A helical protein surface that mixes acidic side chains with methionines and leucines poses an awkward chemical problem. Its nonpolar groups are favorable to bury, but the carboxylates beside them are costly to take out of water. The site considered here, on the Fe-S metabolism associated protein SufE from Thioalkalivibrio, was such a surface, and the binder was a nanobody. All structures and binding effects described below were predicted by computation, and none was measured.

Target sequence: MNVQELMEAFEMLPDWEDRYKLIEDLGRHLPNLPEDQLTEDNRIKDCNTRAWLIAHLNDENPPKLVFEADAETATVRGLMALMLLPFRGKTPEEVLATDPDDLFGPMGLESALSPTRRAGMEALLFRVRELAVEHAATA

Starting nanobody: QLQLVESGGGLVQAGGSLRLSCTASGSSNVMGWFRQGPGKEREFVAVIFVRTGYAYYVDSVKGRFTISRDNAKNTLYLQMNSLKSEDTAVYYCAAYSPDDSRTMYWGKGTRVTVSS

Computed backbone of the complex, before any changes:
Amino acid sequence: MNVQELMEAFEMLPDWEDRYKLIEDLGRHLPNLPEDQLTEDNRIKDCNTRAWLIAHLNDENPPKLVFEADAETATVRGLMALMLLPFRGKTPEEVLATDPDDLFGPMGLESALSPTRRAGMEALLFRVRELAVEHAATA
Amino acid sequence: QLQLVESGGGLVQAGGSLRLSCTASGSSNVMGWFRQGPGKEREFVAVIFVRTGYAYYVDSVKGRFTISRDNAKNTLYLQMNSLKSEDTAVYYCAAYSPDDSRTMYWGKGTRVTVSS
């Protein structure tokens, strides 16, 4: 199961309780970051669950920004993977121009998140944009 | 346009077994079974991720129902064991196709009646 297939399955699962079970399962099957990447510098600040995000430019032309994430819980790992979907295959400039609510707004994701998870996902998005700015400056 | 045709419904005694089939006219990434009992809204039963074979079930059927797929025959199955009267419903096959405007397709359903 990958993130795109998960999104397709959501069309069959109207209940967020069932959707969360699939998100948790996605998170269990995602690779962990190497231990040496689980650093304070890579931590997402203002997230109640310990979570990490790193990024690098790939070798495409123009280079695309590739995000890798980890978290202490499978549910947060799955949520992060889902939240990163709108930014996939994009240059740093395209990432900065992307509004994830174009995808997740119609699904009602914001209202399905607890206040703690909503704050954590907002912190994730802030970190995504910070990393995109940093990599745009290295061009 | 994806066509889905269910079969295998019928009358079965409680505790018995029944296997439903759904033949699809094309490929899809995600397929599932739904059911609608008398006086109830249609409800989710099971979904299968075609590429990996990963399956997810509603709690009420876990351990009793198995969703599977024969890729060569383009056919989805629902094996229903230990049937209960509350399993009485019209069962619908569903598929989601990203190639066709991201449309969910439904079969016409097959009736399952579980008698005591």

Residues are numbered sequentially along each chain, without an antibody numbering scheme. Each step changed the best nanobody so far, called the reference, and was compared with it.

## Step 1: T52W

T52W left the ranking essentially unchanged. The binder's threonine had only grazed target M1, whereas tryptophan lay against both M1 and L26. Elsewhere, binder N29 gained contact with target E5 and binder Y96 with target M12, but N29 lost its hydrogen bond to target E8. Gains and losses may have cancelled, and T52 was retained.

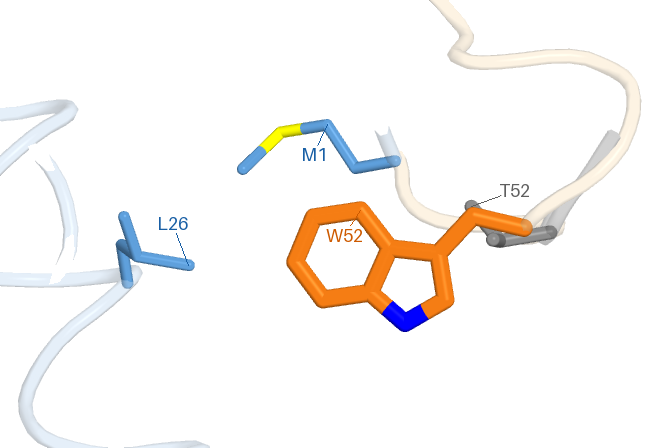
T52W beside target M1 and L26, with the old side chain in gray, the new one in orange and target residues in blue. Only one of the repeated predictions is pictured each time, with dashes for its possible hydrogen bonds; the text follows the consensus of the predictions, so the two can differ.

## Step 2: V47W

V47W underperformed badly in silico. Valine had rested against target M12, a methionine also contacted by binder V30, F34 and M104. With tryptophan, the complex could not be modelled reliably. A plausible reading is that the space around M12 was already well filled and had no room for an indole ring.

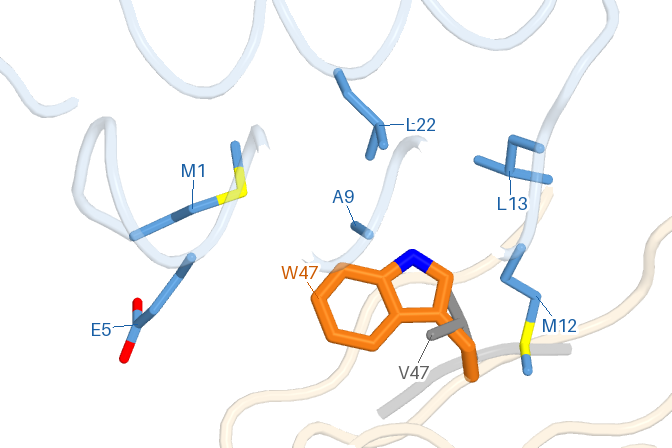
V47W with target M1, E5, A9, M12, L13 and L22.

## Step 3: Y54F and P98H

Predicted affinity increased when Y54F and P98H were made together, and this design became the reference. Binder Y54 had touched target M1 and hydrogen-bonded to D25. Phenylalanine, lacking the hydroxyl, settled against target D25, L26 and H29, a patch whose leucine and histidine could suit a plain aromatic ring.

At binder position 98, proline's contact with target E8 gave way to a faint histidine contact with Q4. Binder K62 also gained a salt bridge to target D25, and binder N29 met target E5. Neither change was tested alone here, so the credit belonged to the pair.

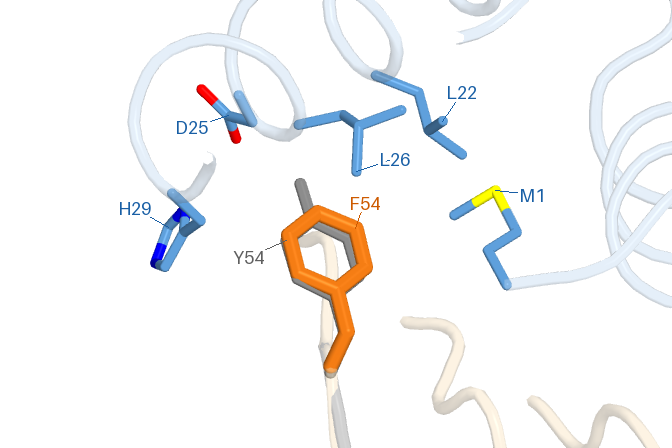
Y54F with target M1, L22, D25, L26 and H29.

## Step 4: R51S

The modelled interface improved with R51S, which was carried forward. Arginine had formed a salt bridge with target E5. Serine engaged the same glutamate through hydrogen bonding that involved both backbone and side chain. An exposed salt bridge often yields little once desolvation and the ordering of a long side chain are paid for, which may explain the advantage of a compact donor.

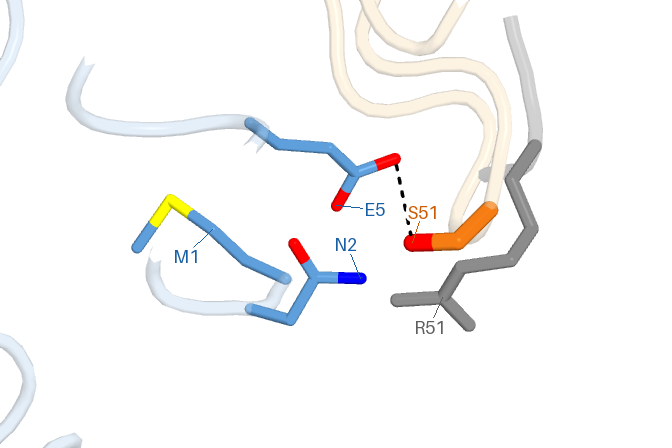
R51S near target M1, N2 and E5.

## Step 5: Y56Q

Y56Q ranked far lower than the reference. The binder's tyrosine had spread across target L13, K21, L22 and D25, and the glutamine variant had no dependable binding mode. Glutamine can form hydrogen bonds, but it probably could not replace a broad ring lying over leucines and the carbon stretches of charged residues.

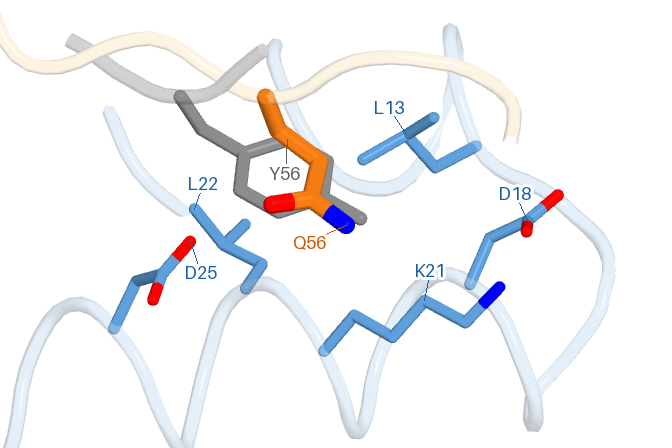
Y56Q among target L13, D18, K21, L22 and D25.

## Step 6: Y56N

Y56N was computed to be strongly unfavorable. Asparagine offered the same amide as glutamine on a shorter arm, with even less capacity to cover target L13 and L22, and again the nanobody's placement was uncertain. Together, the two amides suggested that the size and nonpolar face of binder Y56 mattered.

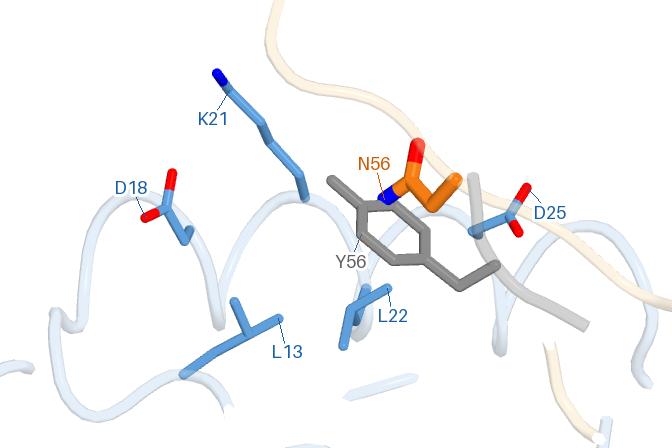
Y56N with target L13, D18, K21, L22 and D25.

## Step 7: R102W

Predicted affinity decreased with R102W. Neither arginine nor tryptophan held a lasting contact with the target, so the contacts did not explain the result. Losing a positive charge while facing an acidic surface, or disturbing the binder's own loop, might have contributed. The reference kept its arginine.

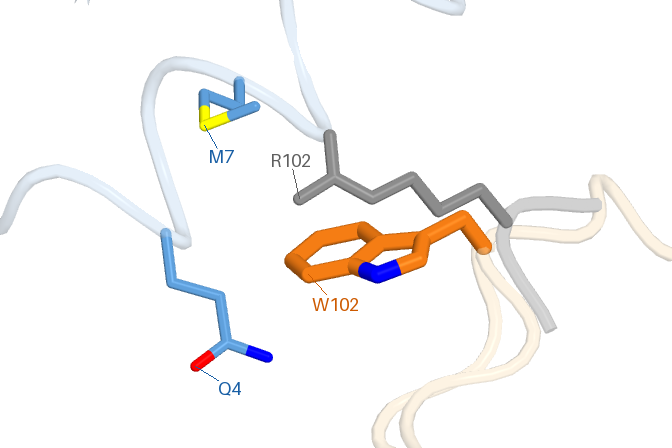
R102W shown with target Q4 and M7.

## Step 8: F54V

The modelled interface deteriorated sharply with F54V. In the reference, phenylalanine spanned target L22, D25, L26 and H29, while the valine variant could not be placed with confidence. Both side chains are hydrophobic, so greasiness alone was apparently insufficient. The patch seemed to need the reach and flat face of a ring.

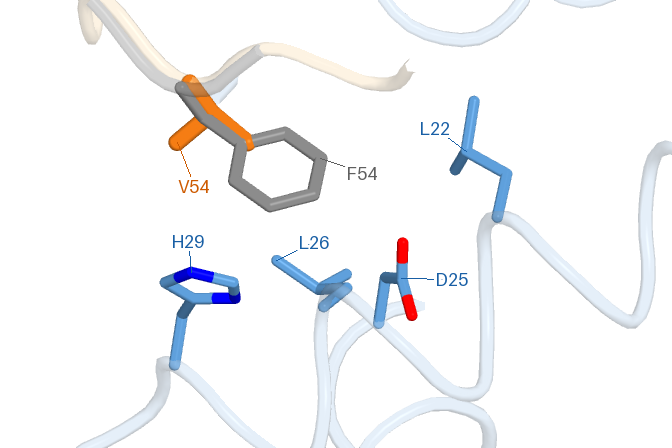
F54V with target L22, D25, L26 and H29.

## Step 9: M104I

M104I underperformed the reference in silico. The binder's methionine had reached target E11 and M12, but isoleucine kept only M12, and binder N29 also lost contact with target E5. Isoleucine is shorter and branches next to the backbone, which likely prevented it from following methionine's extended path.

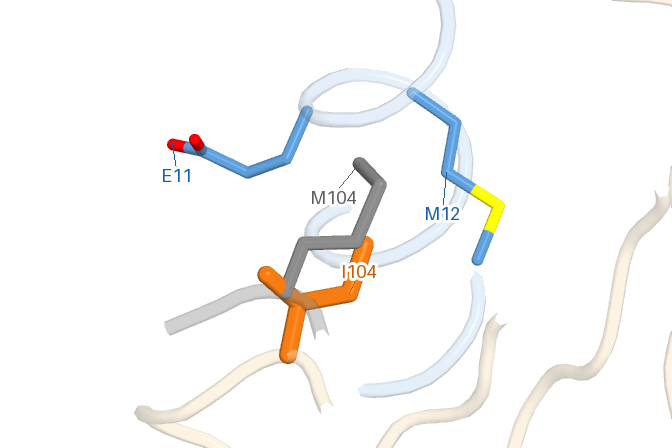
M104I beside target E11 and M12.

## Step 10: S51D and Y96R

The combination of S51D and Y96R ranked much lower. Binder S51 had hydrogen-bonded to target E5, while binder Y96 had leaned on target E8 and E11 and hydrogen-bonded to the latter. No trustworthy arrangement emerged for the variant. Aspartate may have repelled E5, and arginine, despite its complementary charge, may have been a poor substitute for the ring. The two effects could not be separated.

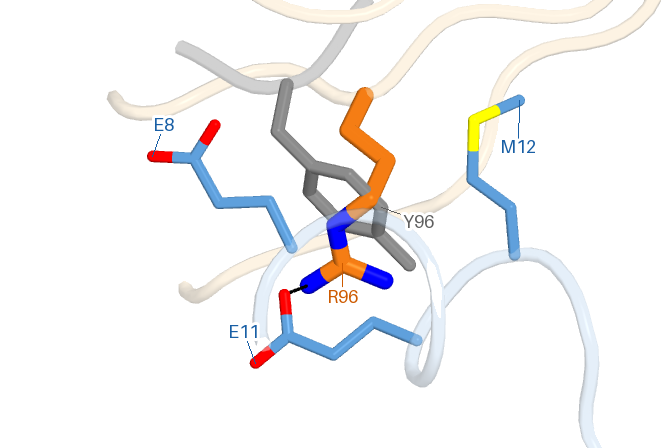
Y96R with target E8, E11 and M12.

## Step 11: F49H and A94L

With F49H and A94L, predicted affinity decreased steeply. Binder F49 had occupied a largely nonpolar patch formed by target M1, E5, A9 and L22, and binder A94 had just brushed target M12. The new complex was too uncertain for its contacts to be read. Histidine may have been too polar for that patch, leucine may have crowded the area around M12, or both.

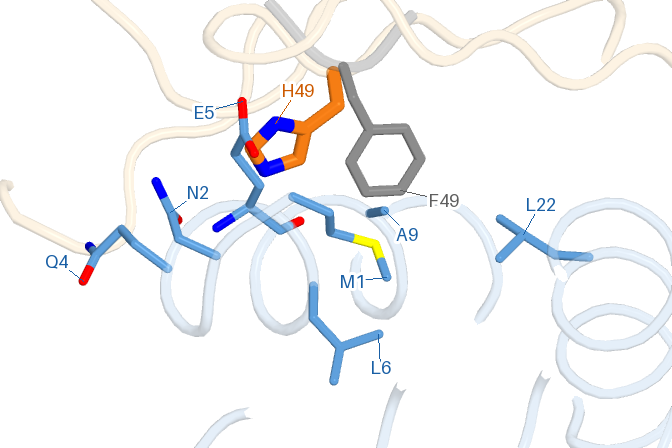
F49H with target M1, N2, Q4, E5, L6, A9 and L22.

## Step 12: R102K

R102K outperformed the reference in silico and was kept, joining Y54F, P98H and R51S. Like arginine, lysine made no persistent contact with the target. The differences lay elsewhere, as binder H98 gained contact with target M7 and binder V30 lost it with target M12. The benefit was presumably indirect, perhaps through the shape of the loop carrying H98. Charge alone could not explain it, since both residues are positive.

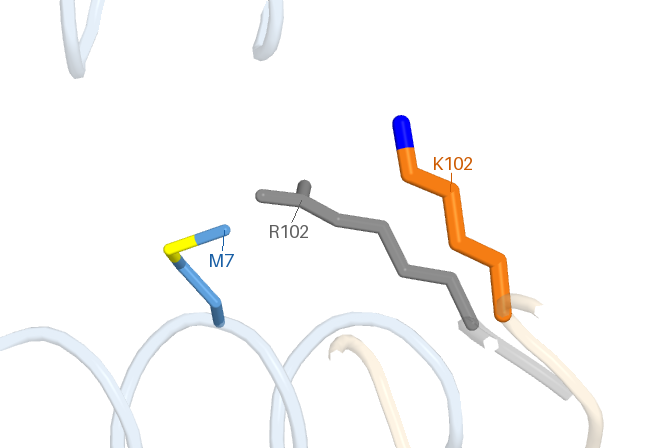
R102K shown with target M7.

## Step 13: Y96P and M104L

Together, Y96P and M104L were computed to be unfavorable. Binder Y96 had covered target E8 and E11, whereas proline touched E8 and M12. Leucine at binder position 104 preserved methionine's contacts with target E11 and M12. Binder N29 and H98 gained hydrogen bonds to target E8, but H98 left target M7. The added hydrogen bonding apparently did not make up for the altered packing, though either change could have been responsible.

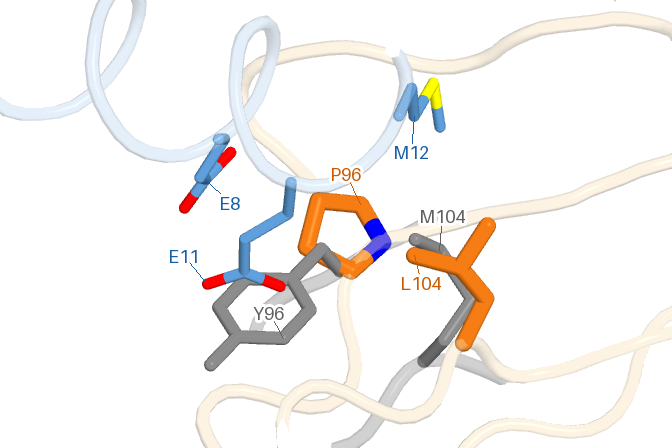
Y96P and M104L beside target E8, E11 and M12.

## Step 14: S51R and H98P

S51R and H98P, which restored two starting residues, ranked lower. Arginine traded serine's hydrogen bonds for a salt bridge with target E5, but also came near the like charge of target R88. Proline only skimmed target Q4, where histidine had rested on Q4 and M7. Binder V30 regained target M12, while binder N29 lost target E8 and binder F49 lost target L22. The result agreed with the earlier preference for serine, without isolating the value of H98.

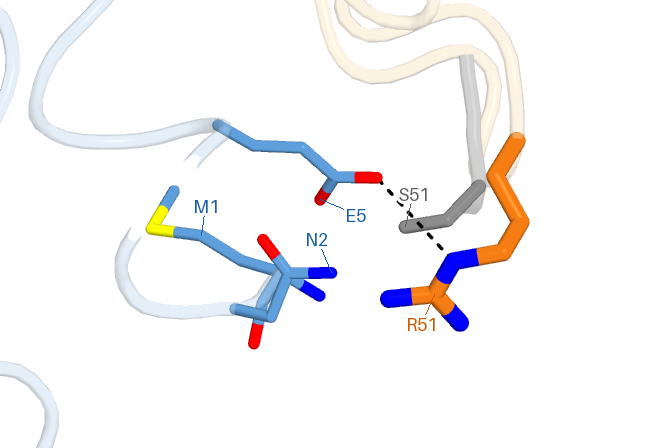
S51R near target M1, N2 and E5.

## Step 15: Y96P

With Y96P alone, the modelled interface deteriorated. Proline again exchanged tyrosine's contact with target E11 for one with M12, and binder H98 again parted from target M7. This change therefore carried a penalty even without M104L. Removing the aromatic ring and constraining the backbone may both have mattered, the latter by shifting nearby H98.

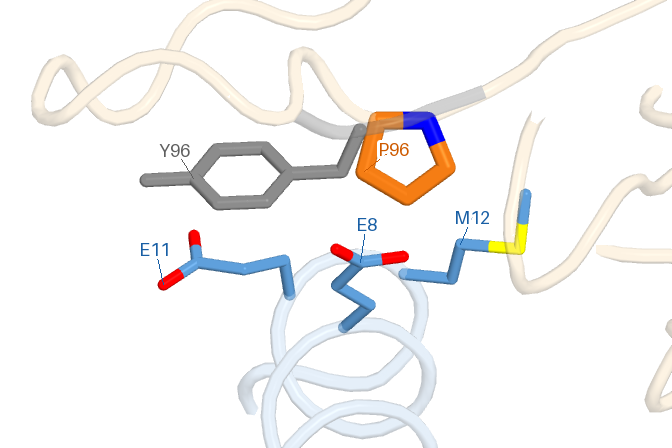
Y96P with target E8, E11 and M12.

## Step 16: M104I

M104I, now made in the reference containing K102, underperformed by a wide margin in silico. As in step 9, isoleucine held target M12 but not E11, and binder N29 lost contact with target E5. This time N29 also lost its hydrogen bond to target E8, and binder V47 slipped off target M12 as binder V30 gained it. That wider disturbance may account for the larger penalty.

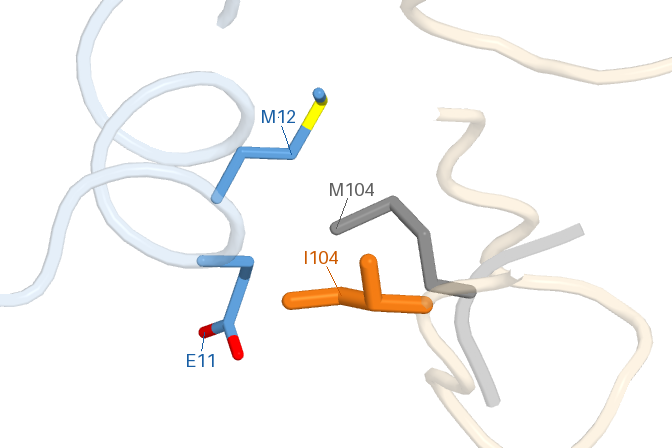
M104I with target E11 and M12.

## Step 17: F49E and T52D

F49E with T52D was computed to be highly unfavorable. Glutamate kept phenylalanine's contacts with target M1 and E5 but lost A9 and L22. Aspartate engaged target M1 more closely than threonine had, hydrogen-bonding to its backbone. However, both new carboxylates sat near target E5.

Elsewhere, binder V30 and Y96 gained target M12, while binder H98 lost target M7 and binder M104 lost target E11. Charge repulsion and poorer nonpolar coverage were the likely costs, and neither change was kept.

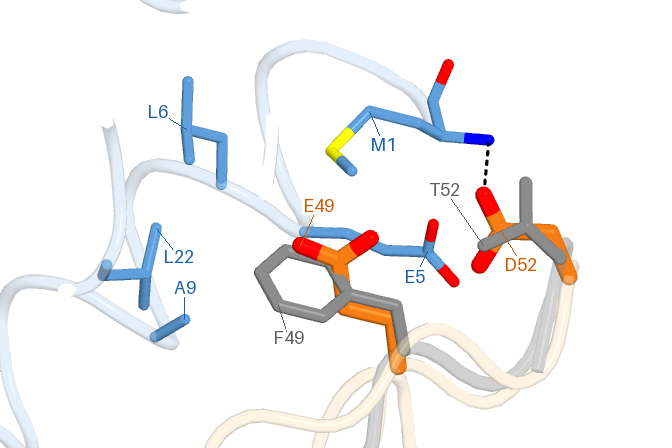
F49E and T52D with target M1, E5, L6, A9 and L22.

## What this target wants

The best design came from step 12. It carried R51S, Y54F, P98H and R102K, ranked far higher than the starting nanobody, and had a confidently predicted interface.

Final nanobody: QLQLVESGGGLVQAGGSLRLSCTASGSSNVMGWFRQGPGKEREFVAVIFVSTGFAYYVDSVKGRFTISRDNAKNTLYLQMNSLKSEDTAVYYCAAYSHDDSKTMYWGKGTRVTVSS

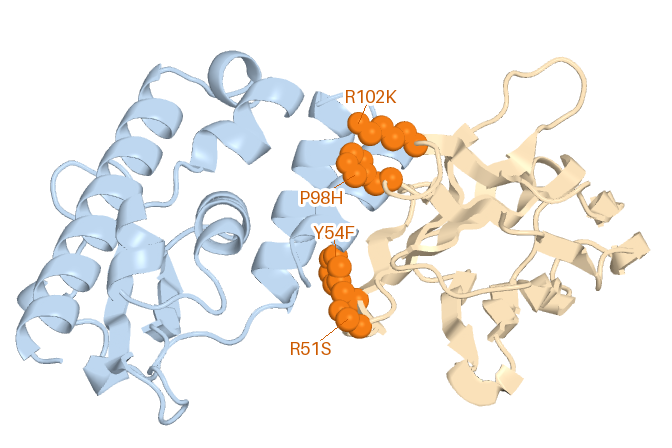
The final complex, with the target in pale blue, the binder in pale orange and side chains that differ from the start as orange spheres.

The predictions favored aromatic rings laid across this mixed surface. Binder F54 covered target L22, D25, L26 and H29, and binder Y56 covered target L13, K21, L22 and D25. The smaller replacements tried at either position were very costly. Binder Y96, over target E8 and E11, was preferred to proline. Binder F49 also appeared to need a nonpolar ring, although it was only changed alongside other residues. Around target M12, fit seemed to count most, with compact valine favored at binder position 47 and long, unbranched methionine at 104.

Among the polar positions, the models preferred serine to arginine at binder position 51, facing target E5, and lysine at 102, despite its lack of a steady contact. The best design also placed binder H98 against target Q4 and M7, and formed salt bridges from binder D59 to target K21 and from binder K62 to target D25.

The predictions argued against shrinking the interface rings, adding bulk at binder position 47, putting isoleucine at 104 and, on the evidence of paired changes, bringing carboxylates near target E5. They favored a binder that covered the target's nonpolar patches with well-fitted side chains and met its exposed glutamates with neutral hydrogen-bond donors.